Tuning a nanobody against At5g54760

At5g54760 is an Arabidopsis protein of the SUI1/eIF1 family of translation initiation factors. The site in question spans two helices and their neighboring loops, and the binder is a 116-residue nanobody.

Target sequence: MSELDSQVPTAFDPFADANVEDSGAGTKEYVHIRVQQRNGRKSLTTVQGLKKEYSYTKILKDLKKEFCCNGTVVQDSELGQVIQLQGDQRKNVSTFLVQAGLVKKDNIKIHGF

Starting nanobody: QLQLVESGGGLVQAGGSMRLSCAASGSISFKSSGWHRQAPGKQRELVAAIFGGVPSYDDSVKGRFTISRDNTKNTVYLQMNSLKVEDTAVYYCARFSLEGGIYRYWGQGTQVTVSS

Predicted structure:
């Protein structure tokens, strides 16, 4: 219960920026890869916008195995399923997704720092 | 010594059909397989992929192209129907393996030419 007490402000949706800035993707699916800090030194990488036909749990399993990181799939009311990975995995995830043919390179947006 | 052997390309009239094949020598298991194409003067683009048995298509080919695989022959196929002149390109098989690391393998490419 208390392990997530220092969460980001409740009114802030960490996924909203990607949708607003690139909402023109209504006819074109973009995959957004973002990193943000959590609990001070820890980073969290999120992957949003993968095609719904894919099994996110199978993708997550492969990512966790290949990059030796923890992760989960969360359900967001606006964004649908989002893959979360512990650490800054932006480069690793983008390479995996493109090489596996899950998304076109031009359809990936890498955000943040 | 993995080799990807592509076949099935050539010349076809608009509205016609063509099937591409990409067979892998050896026993490597692929997590994903797909087809990319490169038209003259353009960048190579992903056309279709199959990951974990789930196919995915570029919007320009949805409803016309079908990707499938036969694991017993270690072969992936691209069935192309209702071909258009803009489908003219070199088509490359790309296959992705996680055995011993992250590896992506490319075929040499096969020309598909659609005449009007």
């Amino acid at each position: 219960m208390s392990e997530l007490d220092s969460q980001v402000p409740t009114a802030f949706d960490p996924f909203a920026d990607a949708n607003v800035e690139d909402s023109g993707a209504g006819t074109k699916e973009y995959v957004h890869i973002r990193v943000q800090q959590r609990n001070g030194r820890k980073s969290l990488t999120t992957v949003q916008g993968l095609k719904k036909e894919y099994s996110y749990t199978k993708i997550l399993k492969d990512l966790k195995k290949e990059f030796c990181c923890n992760g989960t799939v969360v359900q967001d009311s606006e964004l649908g399923q989002v893959i979360q990975l512990q650490g800054d995995q932006r480069k690793n995830v983008s390479t995996f997704l493109v090489q596996a043919g899950l998304v076109k390179k031009d359809n990936i947006k890498i955000h943040g720092f | 010594q993995l080799q990807l052997v592509e076949s099935g390309g050539g010349l076809v009239q608009a509205g016609g059909s063509m099937r591409l094949s990409c067979a892998a020598s050896g026993s490597i298991s692929f997590k994903s397989s797909g087809w990319h194409r490169q038209a003259p003067g353009k960048q190579r683009e992903l056309v279709a992929a199959i990951f974990g048995g789930v196919p995915s298509y570029d919007d320009s080919v949805k409803g016309r192209f079908t990707i499938s695989r036969d694991n017993t022959k270690n072969t992936v196929y691209l069935q192309m129907n209702s071909l258009k002149v803009e489908d003219t390109a070199v088509y490359y098989c790309a296959r992705f393996s996680l055995e011993g690391g992250i590896y992506r393998y490319w075929g040499q490419g096969t020309q598909v030419t659609v005449s009007s």

On the target, one helix carries K58, I59, D62 and E66, and the other F96, Q99 and A100. Loops add K51, E53, Y54, G101, L102 and K104. Numbering runs sequentially along each chain, with no antibody scheme applied.

Every structure here, and every gain or loss in binding, is computed rather than measured. Each variant is built on the best design so far, called the working design, which at first is the starting nanobody.

F51L changes a CDR2 phenylalanine that rests against target I59, A100 and L102. Relative to the working design, the swap greatly weakens the predicted association. The variant has no reliable pose to inspect, but leucine is also hydrophobic, so the ring's size and flat shape probably matter on this patch.

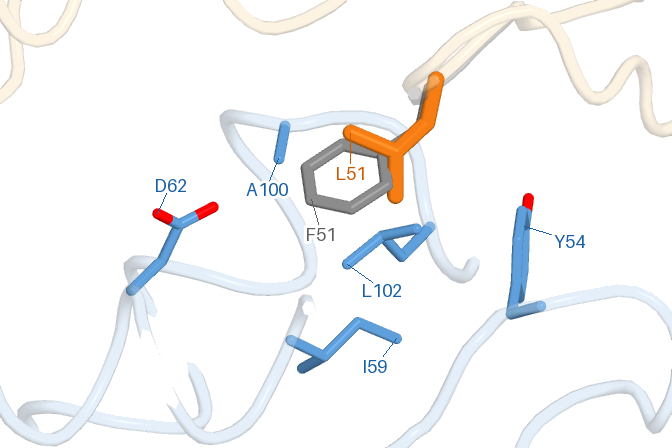
F51L is overlaid near target I59, A100 and L102, with the old side chain gray, the new one orange and target residues blue. Throughout, dashed lines are the polar contacts of just the one model drawn; the description keeps to bonds found in a majority of the models.

F96V shrinks a CDR3 side chain that touches Q99, A100 and F96 on the target. After this swap, the binder is predicted to bind more loosely. Its placement is uncertain, though short, beta-branched valine may simply lack the reach to cover the helix.

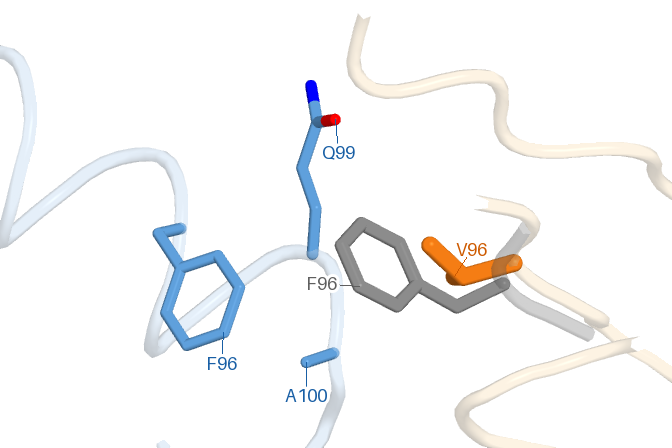
Binder swap F96V is shown beside target F96, Q99 and A100.

S32K replaces a CDR1 serine that sits against target A100 and hydrogen bonds to its backbone. This binder is predicted to bind far more weakly than the working design. No dependable pose emerges. Lysine presumably needs more room than this spot offers and cannot reproduce the close hydroxyl contact.

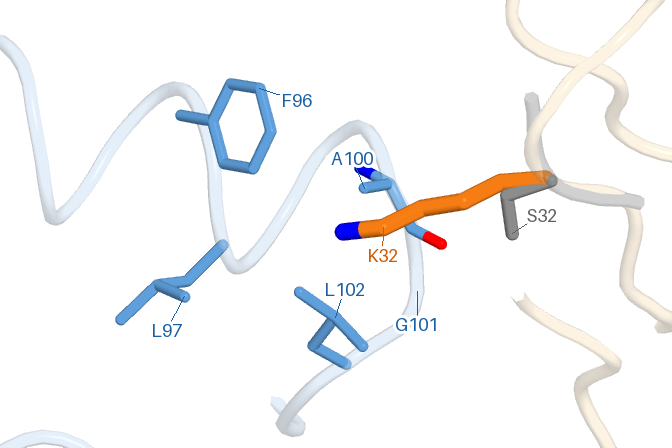
S32K is overlaid near target A100, G101 and L102.

K31A+S56L alters two polar contacts: K31 in CDR1 forms a salt bridge with target D62, and S56 in CDR2 hydrogen bonds to target K51 and Y54. The pair renders the binder much less potent in the prediction, with no clear docking position. Neither new side chain can make those polar bonds, so either swap could be responsible.

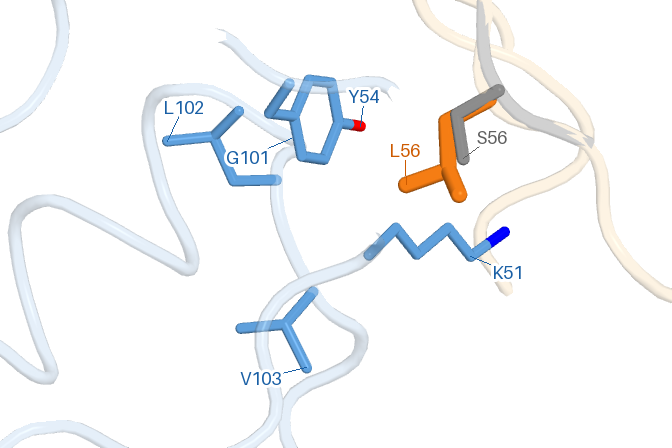
S56L is overlaid near target K51 and Y54.

G52D+I102S changes a CDR2 glycine that grazes target K58 and a CDR3 isoleucine lying against target E66 and F67. Modelled binding rises sharply, and both swaps enter the working design.

S102 has no steady partner, and D52 sits near the like-charged target D62. Elsewhere, binder Y103 now leans on target E66 and hydrogen bonds to it, S56 trades its hydrogen bond with target K51 for simple contact, and L98 loses touch with target F96. A smaller residue at 102 may let CDR3 settle differently, but the contacts do not readily explain so large a gain, and neither swap can take the credit alone.

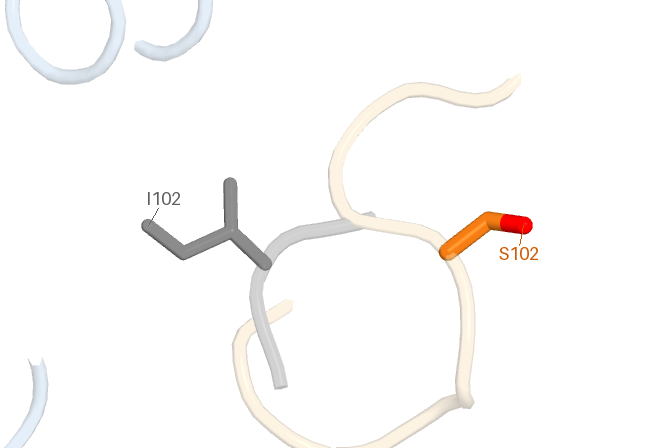
I102S is shown in overlay, with no target residue close enough to draw.

L98R puts a positive charge where a CDR3 leucine lies against target D62 and E66. Relative to the working design, it weakens the computed association considerably. R98 does form a salt bridge with D62, but it also approaches the positive target K65 and gives up the contact with E66. Those costs plausibly outweigh the new bridge.

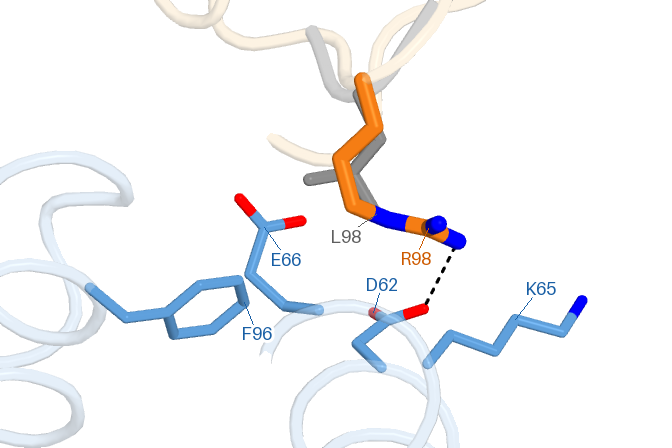
L98R is shown with target D62, K65, E66 and F96.

S32I returns to the serine that bonds to the backbone of target A100. After the swap, the binder is predicted to bind far more loosely, and it cannot be placed with confidence. With both a charged and a hydrophobic replacement faring badly, the position seems to need small size, a hydroxyl, or both.

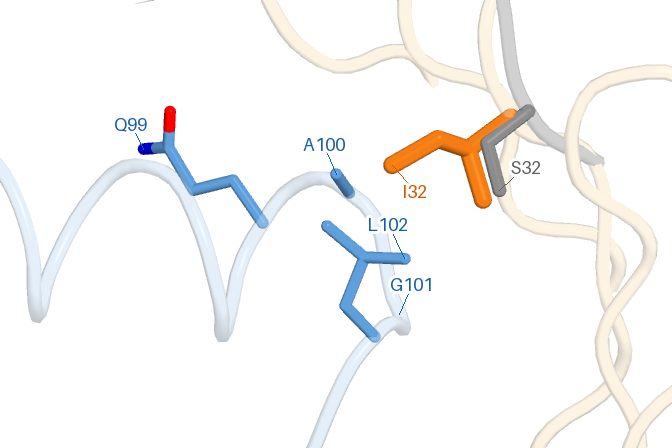
S32I is overlaid near target Q99, A100, G101 and L102.

F96G removes the binder ring that covers target F96, Q99 and A100. This binder is expected to bind much more weakly than the working design. Its pose is unresolved, but glycine would leave a gap against the helix and could make CDR3 floppier.

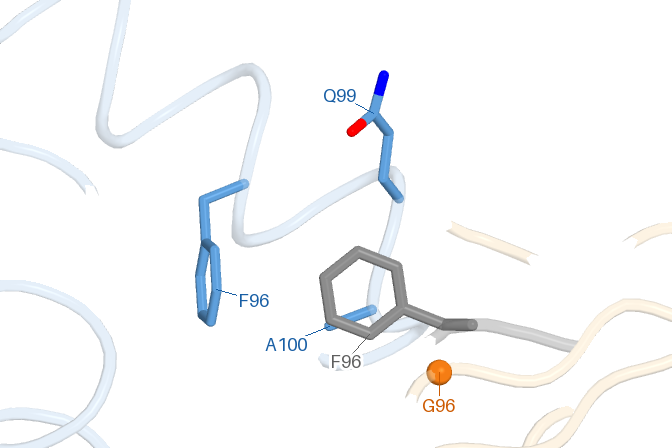
Binder swap F96G is shown with target F96, Q99 and A100.

F51G+Y103R replaces two aromatics: F51, which now touches target Y54 as well as I59, A100 and L102, and Y103, which bonds to target E66. Together they render the binder far less potent in the model, and no trustworthy pose results. Given F51L, losing the ring at 51 could be enough, which leaves the effect of Y103R unknown.

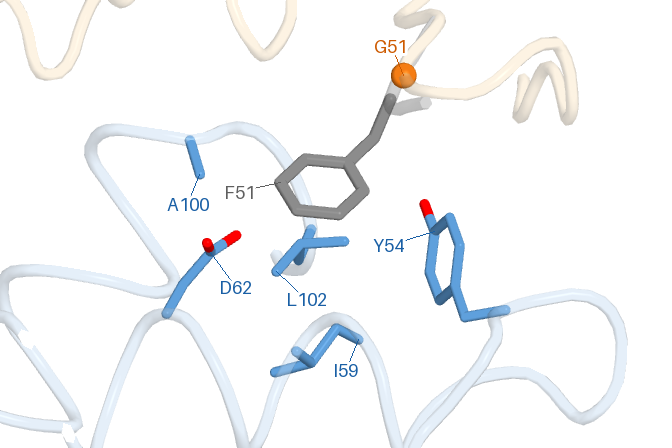
F51G is overlaid near target Y54, I59, A100 and L102.

D58S+L98F changes the CDR2 aspartate that forms a salt bridge with target K104, along with the leucine against target D62 and E66. Predicted binding drops steeply, and the new contacts cannot be read reliably. Serine gives up a charge pair and phenylalanine may be too bulky beside the helix, but the two effects are not separated.

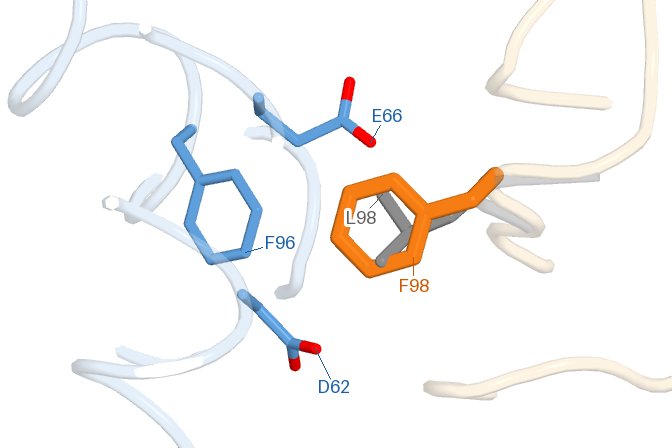
L98F is overlaid near target D62, E66 and F96.

F96L+L98H edits two CDR3 residues, the first touching target F96, Q99 and A100, the second target D62 and E66. Relative to the working design, the pair greatly weakens the modelled association. L96 touches only A100, and H98 has no lasting contact. Binder D52 gains a salt bridge to target K58, and S102 replaces Y103 in bonding to target E66. These polar gains apparently cannot make up for the thinner packing.

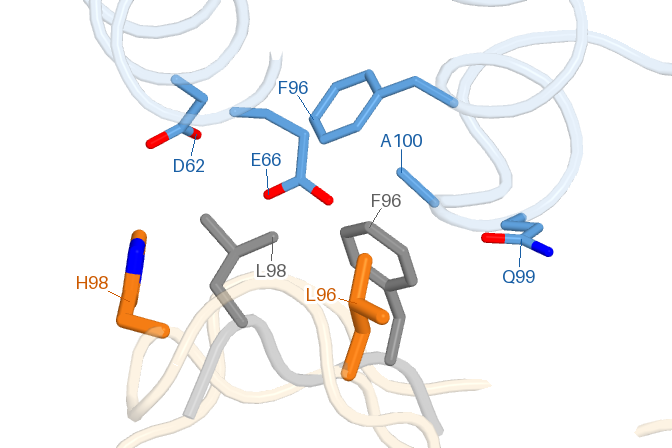
F96L+L98H is shown with target D62, E66, F96, Q99 and A100.

L98D exchanges the leucine beside target D62 and E66 for an acid of similar shape. After this swap, the binder is expected to bind much more loosely. There is no settled pose, but repulsion from those two target carboxylates is a natural explanation.

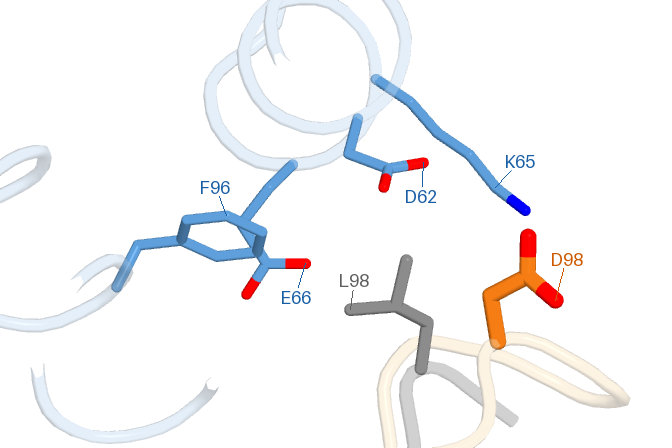
L98D is shown with target D62, K65, E66 and F96.

L98K+R104L alters that same leucine and a CDR3 arginine that lies on target Q99 and hydrogen bonds to the backbone of target V98 and Q99. This binder is predicted to bind far more weakly than the working design. K98 finds no steady partner, while L104 keeps the Q99 contact without the bonds. Binder S102 again takes over from Y103 at target E66. Lost packing at 98 would fit the earlier variants, although R104L may contribute.

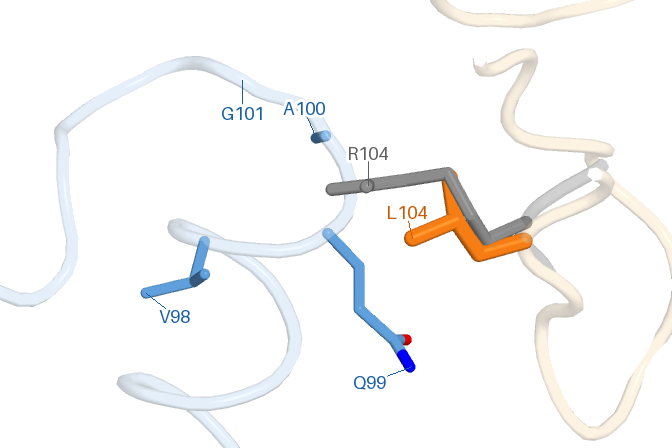
R104L is shown with target V98, Q99, A100 and G101.

F51R replaces the ring nestled among target Y54, I59, A100 and L102. It renders the binder much less potent by prediction and leaves its position in doubt. Burying a charge among these largely nonpolar residues is probably costly, on top of losing the ring.

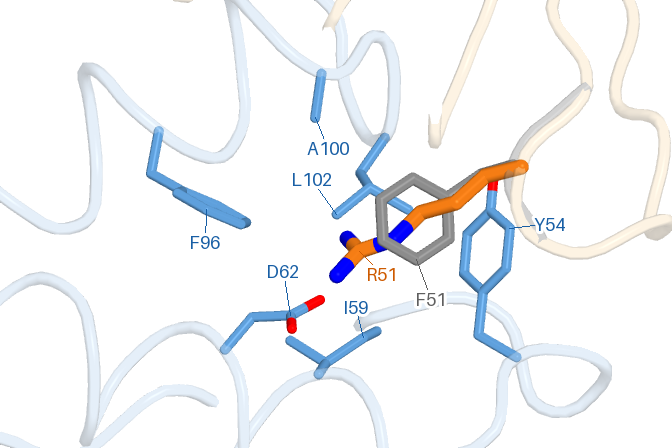
F51R is overlaid near target Y54, I59, A100 and L102.

F96L, on its own, changes the binder ring facing target F96, Q99 and A100. Computed binding rises, and the swap joins the working design.

L96 keeps the contacts with Q99 and A100, while binder L98 now reaches target F96. S102 gains a backbone hydrogen bond with target E66, as Y103 lets go of E66 and R104 loses its bond to target V98. Leucine may be long enough to cover the helix, unlike valine or glycine, while leaving room for L98. The result also points to L98H as the damaging change in F96L+L98H.

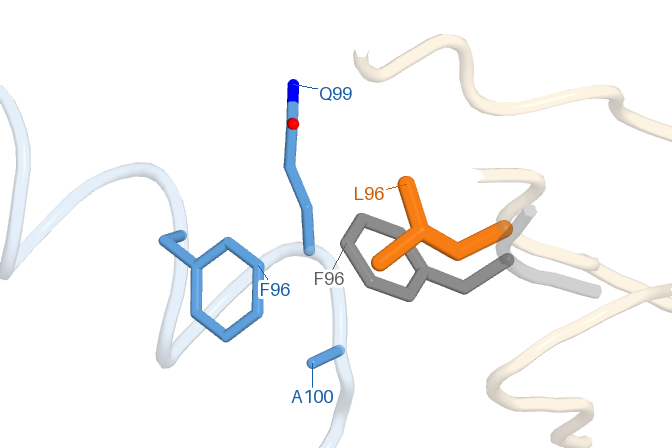
Binder swap F96L is shown with target F96, Q99 and A100.

R104M replaces an arginine that by now only rests against target Q99. Relative to the working design, it strengthens the predicted association and is carried forward. M104 keeps that contact, and binder S102 gains a hydrogen bond to Q99. Methionine plausibly offers similar long, flexible packing without a charge that has no partner.

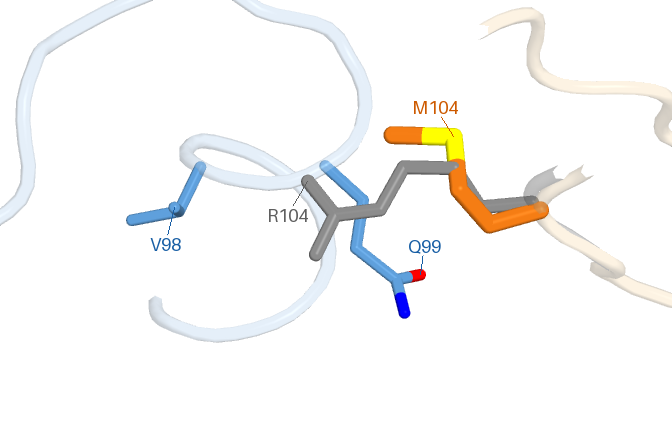
R104M is shown with target V98 and Q99.

D58L swaps out the aspartate paired with target K104. After the change, the binder is predicted to bind more loosely. L58 only brushes K104, and binder S56 loses its hydrogen bond to target Y54, suggesting that the salt bridge also helps hold this stretch of CDR2 in place.

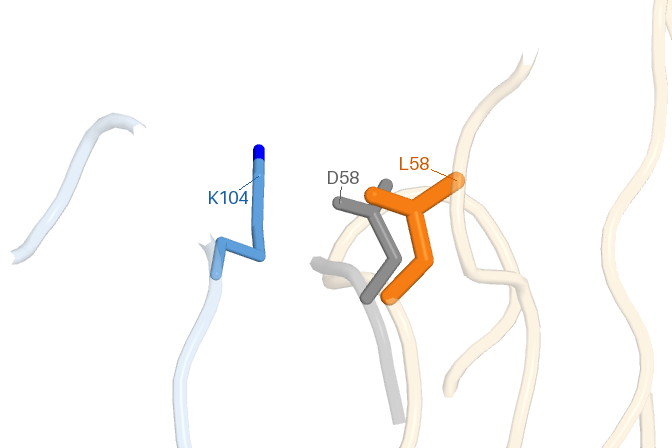
D58L is shown with target K104.

L98F+S102D changes the leucine now touching target D62, E66 and F96, and the serine bonded to target E66 and Q99. This binder is modelled as binding much more weakly than the working design, with no convincing pose. Crowding at 98 and a new negative charge near target E66 are both possible causes.

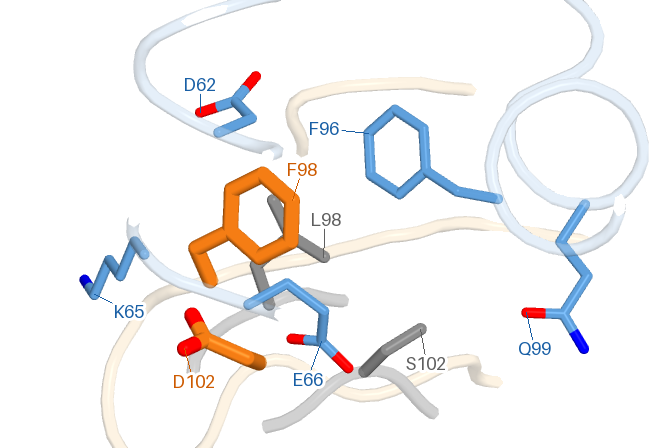
L98F+S102D is shown with target D62, K65, E66, F96 and Q99.

K31A+D52I replaces the lysine bridged to target D62 and the aspartate that skims target K58. The pair renders the binder far less potent in the prediction, and its contacts are uncertain. Both variants containing K31A fare badly, which hints that the salt bridge matters, but that swap is never tested alone.

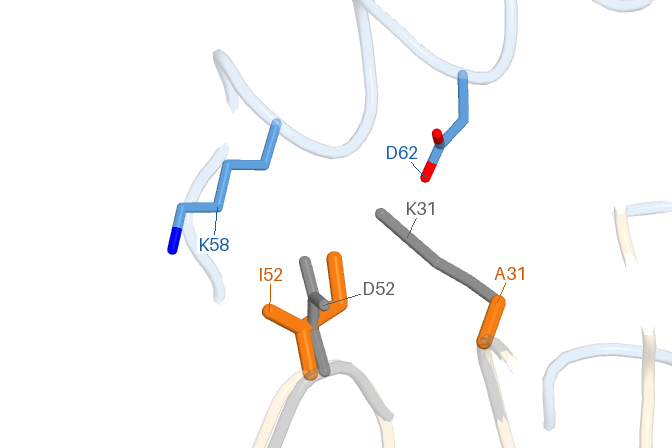
K31A+D52I is overlaid near target K58 and D62.

The best design overall is G52D+F96L+I102S+R104M. It has a confidently modelled interface and is predicted to bind far better than the starting nanobody.

Final sequence: QLQLVESGGGLVQAGGSMRLSCAASGSISFKSSGWHRQAPGKQRELVAAIFDGVPSYDDSVKGRFTISRDNTKNTVYLQMNSLKVEDTAVYYCARLSLEGGSYMYWGQGTQVTVSS

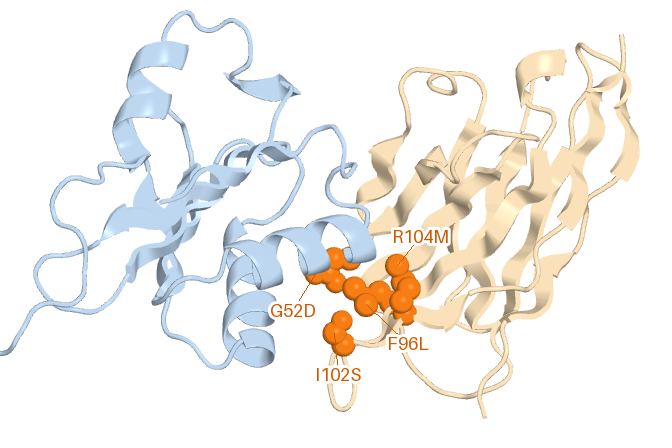
The final complex is shown with the target pale blue, the binder pale orange and the side chains that differ from the start as orange spheres.

Against this target, the predictions favor a closely fitted hydrophobic center. Binder position 51 does best with phenylalanine, which in the final design touches target Y54, I59, F96, A100 and L102. Position 32 favors a small serine bonded to the backbone of target A100. In CDR3, the preferred residues are leucine at 96 against target Q99 and A100, leucine at 98 across target D62, E66 and F96, and methionine at 104 beside target Q99.

Around that center, the predictions favor keeping polar partners, most clearly binder D58 opposite target K104. The best design also pairs binder K31 with target D62, S56 with target Y54, and S102 with target E66 and Q99. These three binder positions, like D52, are only ever changed alongside another, and the bridge from framework E45 to target K104 goes untested.

The changes to avoid, by these predictions, are losing the ring at binder position 51, adding bulk at 32, going smaller than leucine at 96, and putting a charge or probably a ring at 98. Although position 98 faces two target acids, leucine is favored there even over an arginine that forms a salt bridge.